Nanobody design against a Sphingomonas PIN domain-containing protein

Target sequence: MSVVMDASAVLAILFGERGADVAAASARGARLSAVNLTEILEKIARRTGTCDAVLPTLAELKIDIVPFDQHQARLAADLKPQVGKNDSFADRACLSLALSCALPVVSADRAWVDLDIGVDIRMIR

Starting nanobody: QVQLVESGGGSVQAGGSLRLSCAASGVLDHIALMGWFRQAPGKQREFVAAIFLFLGITYYADSVKGRFTITRDNAKNTMYLQMDSLKPEDTAVYYCNALRYADADDEYDYWGQGTQVTVSS

The site on this PIN domain-containing protein combines hydrophobic residues (I13, F15, I44 and L61) with charged ones (E17, R18, D21, K43 and R47). The starting nanobody covers much of the hydrophobic surface with CDR2, while CDR3 reaches the target's F15, E17, K43 and R47. Numbering is sequential along each chain and follows no antibody scheme. Every structure here is predicted, and every statement about binding is computed from those structures rather than measured.

The first design, L55T/L99N/Y101N, is far less likely to bind than the start, by the model. The shorter polar residues at 55 and 99 give up most of the leucines' packing against target I13, L61, F15 and R47, and the pose shifts. New hydrogen bonds from binder N101 to the target backbone at F15 and G16 apparently cannot compensate.

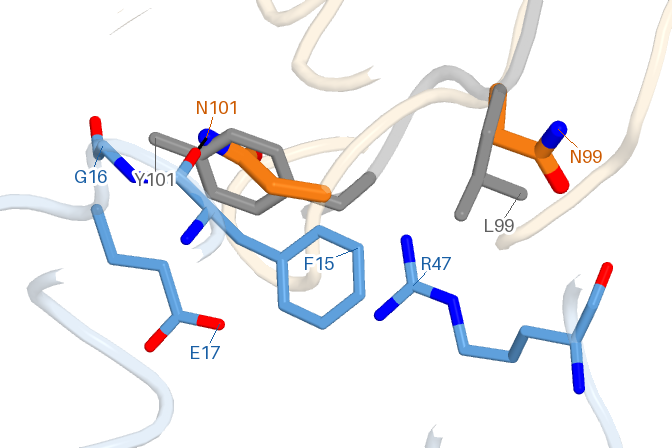
Y101N and L99N are shown near target F15, G16, E17 and R47, with the old binder laid onto the new pose, old side chains gray, new ones orange and target residues blue. Dashes in these pictures mark polar contacts in a single prediction; only those that persist from model to model count as bonds in the text.

With Y59V/L99E/D103W, the modelled interface deteriorates sharply. The nanobody cannot be placed reliably, so its new contacts are unknown. Plausible costs are the packing of Y59 against target I44 and A53, and of L99 against target F15 and R47.

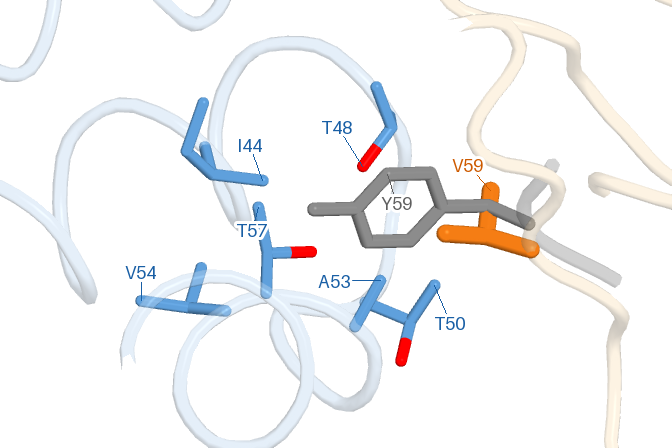
Y59V is shown with target I44, T48, A53 and their neighbours.

F52T/A98I underperforms badly in silico. Binder F52 spans target F15, I44 and T48, whereas threonine reaches only F15, and the pose moves. Position 98 makes no steady contact in either form, so the lost ring is the more evident explanation.

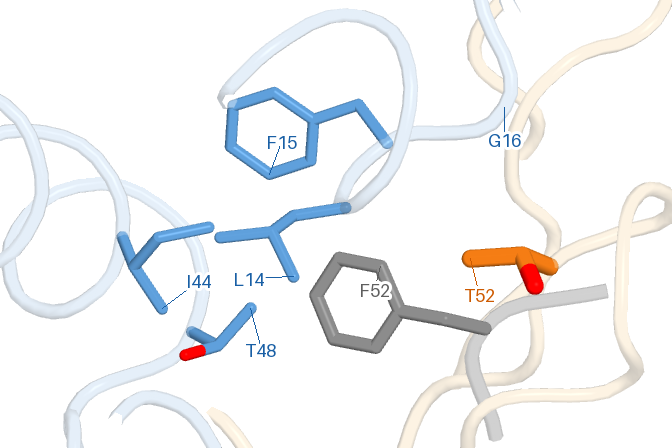
F52T is shown with target F15, I44, T48 and their neighbours.

L33R/T58S is much less likely to bind, by the model, and yields no dependable pose. Binder L33 lies against target R47, where a second arginine could be repelled. Binder T58 only grazes target A53 to begin with.

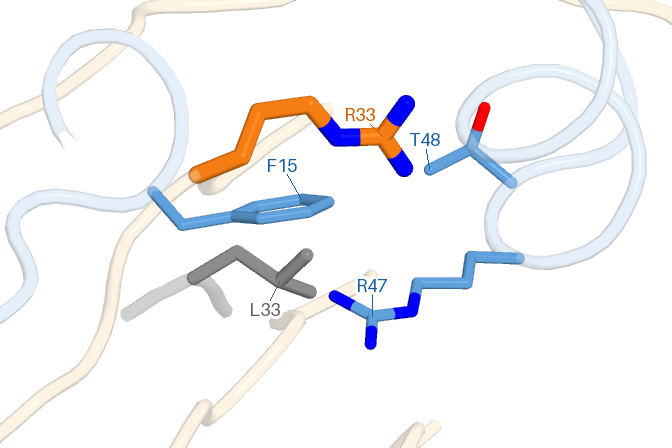
L33R is shown with target F15, R47 and T48.

The modelled interface improves with H30Y/A102P, which becomes the working design. Neither original residue holds a steady contact. Now Y30 rests against target E17 and R18, and P102 forms a backbone-to-backbone hydrogen bond with that arginine, which also gains a salt bridge from binder D103. Proline may steady CDR3 in a suitable shape, though the two mutations' effects cannot be separated.

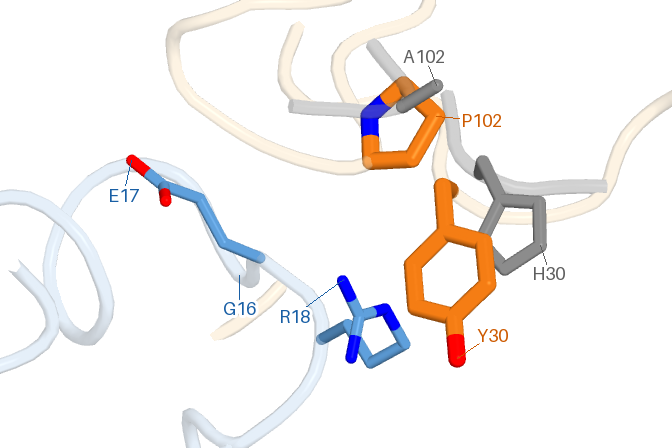
A102P and H30Y are shown with target G16, E17 and R18.

F54Y/Y101R outperforms the working design in silico and is carried forward. Y54 keeps the ring's contacts with target I13, G16 and A20 and adds a hydrogen bond to target D21. R101 trades a hydrogen bond to target K43 for a salt bridge with target E17, while still lying against F15. Binder D103 also gains a salt bridge to target R125. These additions seem to outweigh placing R101 near the target's positive K43.

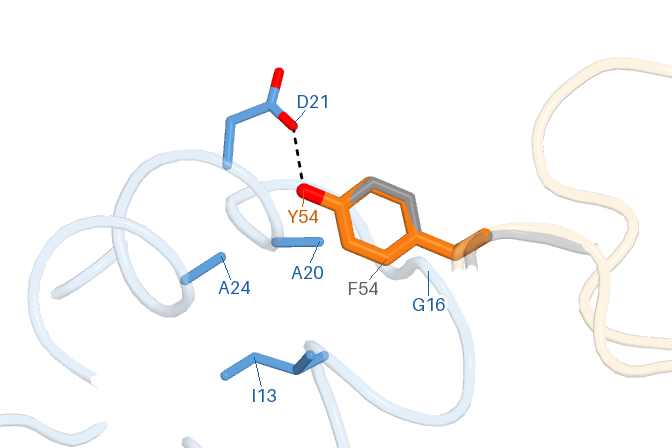
F54Y is shown with target I13, G16, A20, D21 and A24.

Adding A32G/I57A/A104V makes binding far less likely, by the model. G32 retains little of alanine's contact with target F15, while the other two positions have only marginal contacts to lose. Elsewhere, binder Y30 leaves target E17 and R18, perhaps because glycine loosens CDR1.

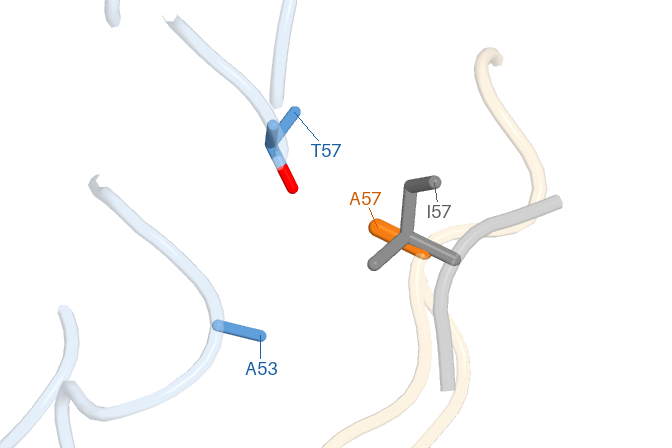
I57A is shown with target A53 and T57.

Y54F/L55W/L99G underperforms by a wide margin in silico, and no trustworthy pose emerges. The mutations remove the hydroxyl that bonds to target D21, put a bulky ring where leucine meets target I13 and L61, and strip away a side chain covering target F15 and R47. Any of these could contribute.

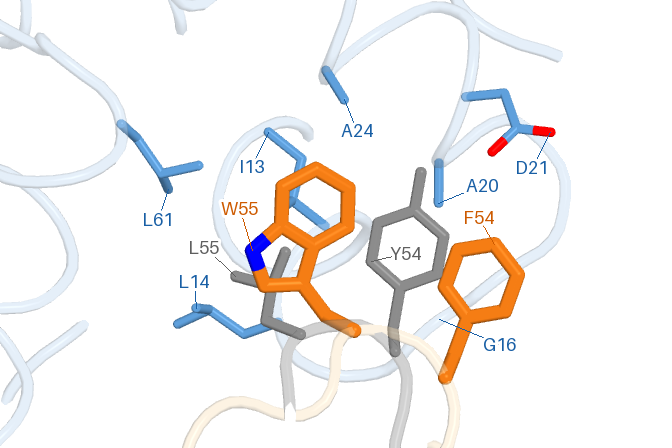
Y54F and L55W are shown with target I13, D21, L61 and their neighbours.

Under L55V/N97P, the modelled interface deteriorates severely. V55 reaches target L61 but no longer I13, and P97 loses a faint contact with target R47. The pose shifts, separating binder Y30 and L33 from their former partners. Valine may be too short, or proline may distort the base of CDR3.

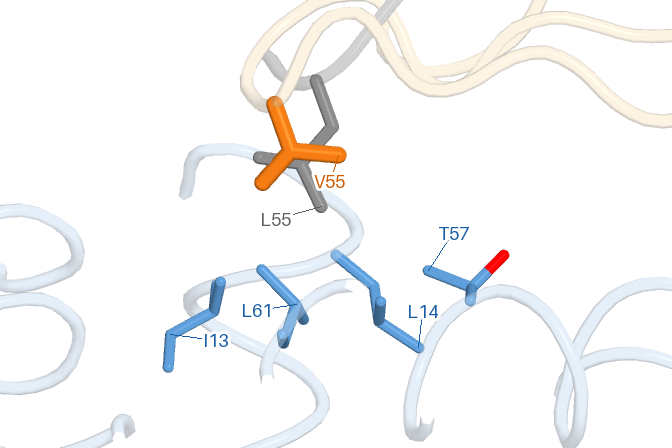
L55V is shown with target I13, L14, T57 and L61.

A32S/L33M/I57V is more likely to bind, by the model, and these mutations join the working design. S32 stays against target F15 and adds a hydrogen bond to its backbone. M33 preserves the contact with target R47, and V57 settles against target T57, which isoleucine only brushes. Together these modest changes appear to refine the existing fit.

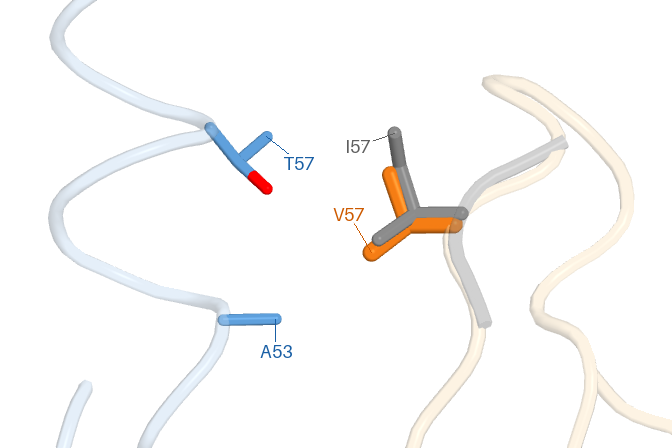
I57V is shown with target A53 and T57.

In silico, Y30S/Y54N/L99D greatly underperforms the new working design. S30 loses target E17 and R18. N54 bonds to the backbone of target I13 but gives up the ring's packing on I13 and A20 and the bond to D21. D99 forms a salt bridge with target R47 but leaves F15. The new polar contacts seem a poor exchange for the lost packing.

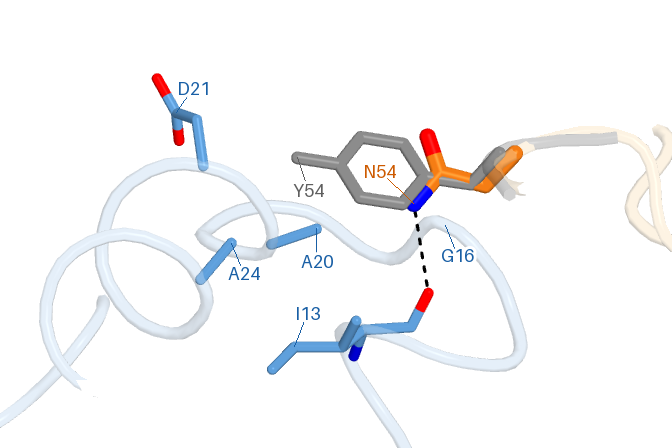
Y54N is shown with target I13, G16, A20, D21 and A24.

F52I/Y59H/D103N causes a steep deterioration of the modelled interface. I52 merely skims target L14 and F15, H59 keeps only target T48 and A53 from tyrosine's broad footprint, and N103 loses the salt bridges to target R18 and R125. With all three positions losing contacts, no single cause stands out.

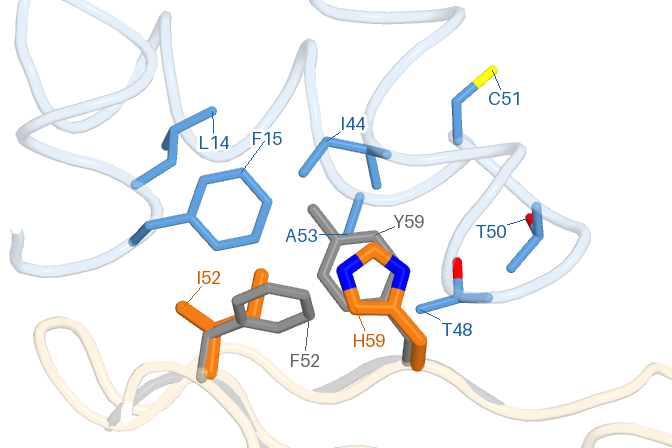
Y59H and F52I are shown with target F15, I44, T48, A53 and their neighbours.

By the model, Y30G/L55K is far less likely to bind. G30 makes no lasting contact, and K55 abandons target I13 and L61 for a glancing contact with E60, as might be expected of a charge placed at a hydrophobic patch. Binder Y54 moves toward target L61 and loses its bond to D21.

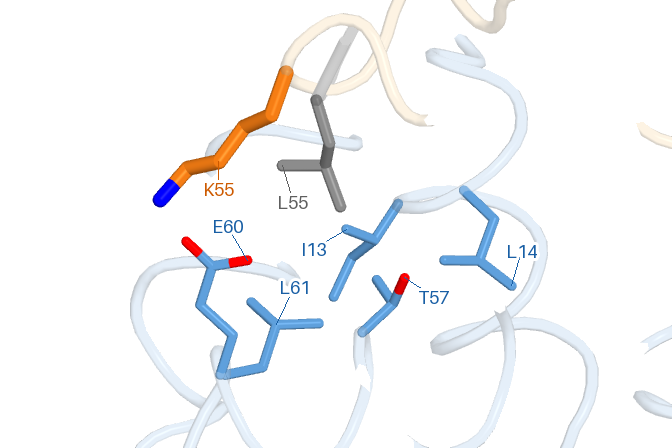
L55K is shown with target I13, L14, T57, E60 and L61.

Y30P/Y59Q/D103F performs about the same in silico, so the working design stays as it is. P30 loses target E17 and R18. Q59 replaces part of tyrosine's packing with hydrogen bonds to target T48 and the backbone of T50, D52 and A53, while F103 lies against target R18 and R125 in place of the salt bridges. Either each mutation is tolerated or gains offset losses.

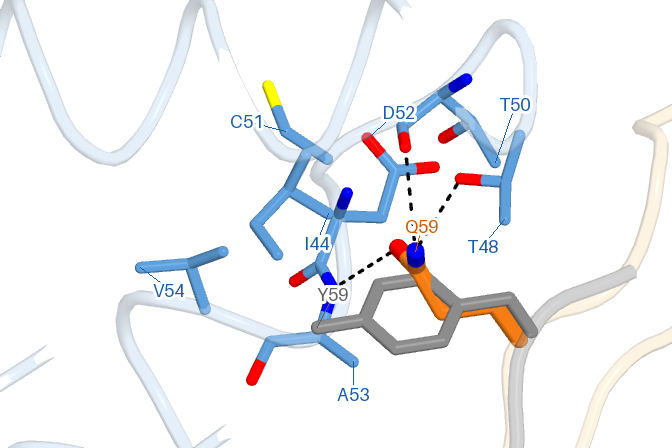
Y59Q is shown with target T48, T50, D52, A53 and their neighbours.

The modelled interface deteriorates with L55F/D103N. F55 still contacts target I13 and L61, whereas neutral N103 cannot keep the salt bridges to target R18 and R125. The lost charge pairing is the visible explanation, though a poorer fit of the ring remains possible.

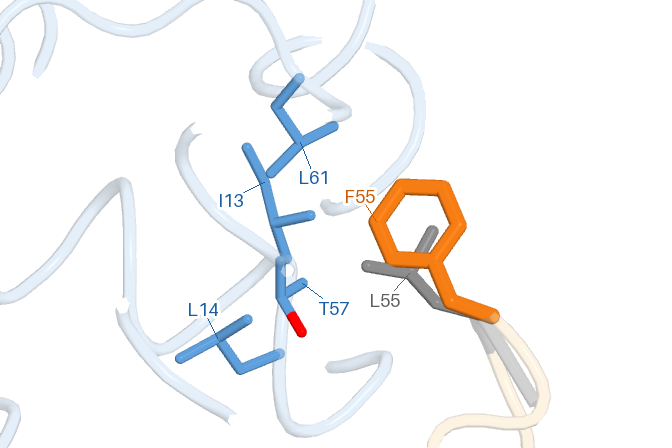
L55F is shown with target I13, L14, T57 and L61.

Y30D/F52I strongly underperforms in silico. D30 holds no steady contact, possibly because target E17 repels it. I52 meets target L14 and F15 but not I44 or T48, and binder L55 and V57 lose target L61 and T57, respectively. This suggests that the ring at 52 helps seat the rest of CDR2.

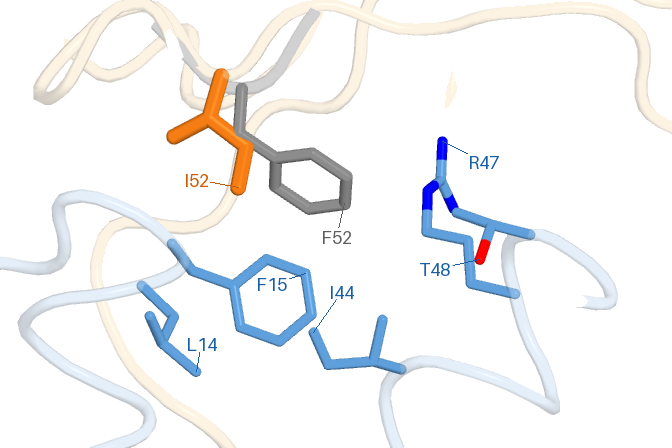
F52I is shown with target L14, F15, I44, R47 and T48.

The best design overall carries H30Y/A32S/L33M/F54Y/I57V/Y101R/A102P. By the model, it is far more likely to bind than the start, and its interface is predicted with confidence.

Final nanobody: QVQLVESGGGSVQAGGSLRLSCAASGVLDYISMMGWFRQAPGKQREFVAAIFLYLGVTYYADSVKGRFTITRDNAKNTMYLQMDSLKPEDTAVYYCNALRRPDADDEYDYWGQGTQVTVSS

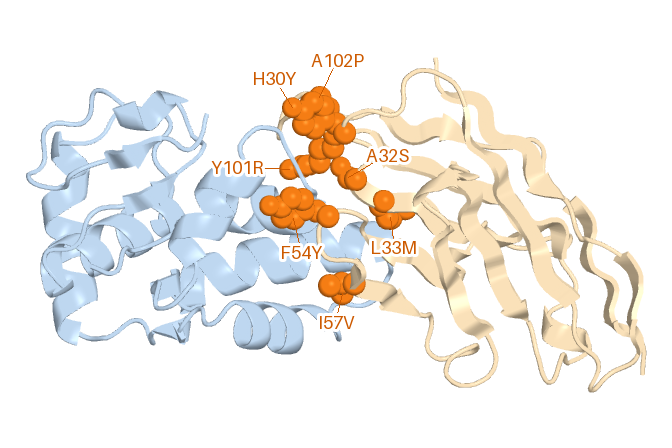
The whole final complex is shown with the target pale blue, the binder pale orange and side chains that differ from the start as orange spheres.

The predictions favor a hydrophobic centre surrounded by matched polar contacts, although no mutation is tested alone and each position's role is an inference. The centre consists of binder F52 across target F15, I44 and T48, binder L55 on target I13 and L61, and binder L99 on target F15 and R47. Every design that replaces one of these three underperforms in silico.

Around that centre, the predictions favor side chains that keep their packing and add a polar bond: serine at 32 for the target's F15 backbone, tyrosine at 54 for its D21, and arginine at 101 for its E17. Methionine at 33 and valine at 57 supply nonpolar contacts. Binder Y30, P102 and D103 engage the area around target R18, and binder Y59 covers the area around target T48, though the unchanged result with Y30P/Y59Q/D103F suggests room for alternatives. The changes to avoid, by the model, are removing the ring at 52, resizing or adding polarity to the leucines at 55 and 99, placing a positive charge beside target R47, and giving up central packing to gain a hydrogen bond or salt bridge.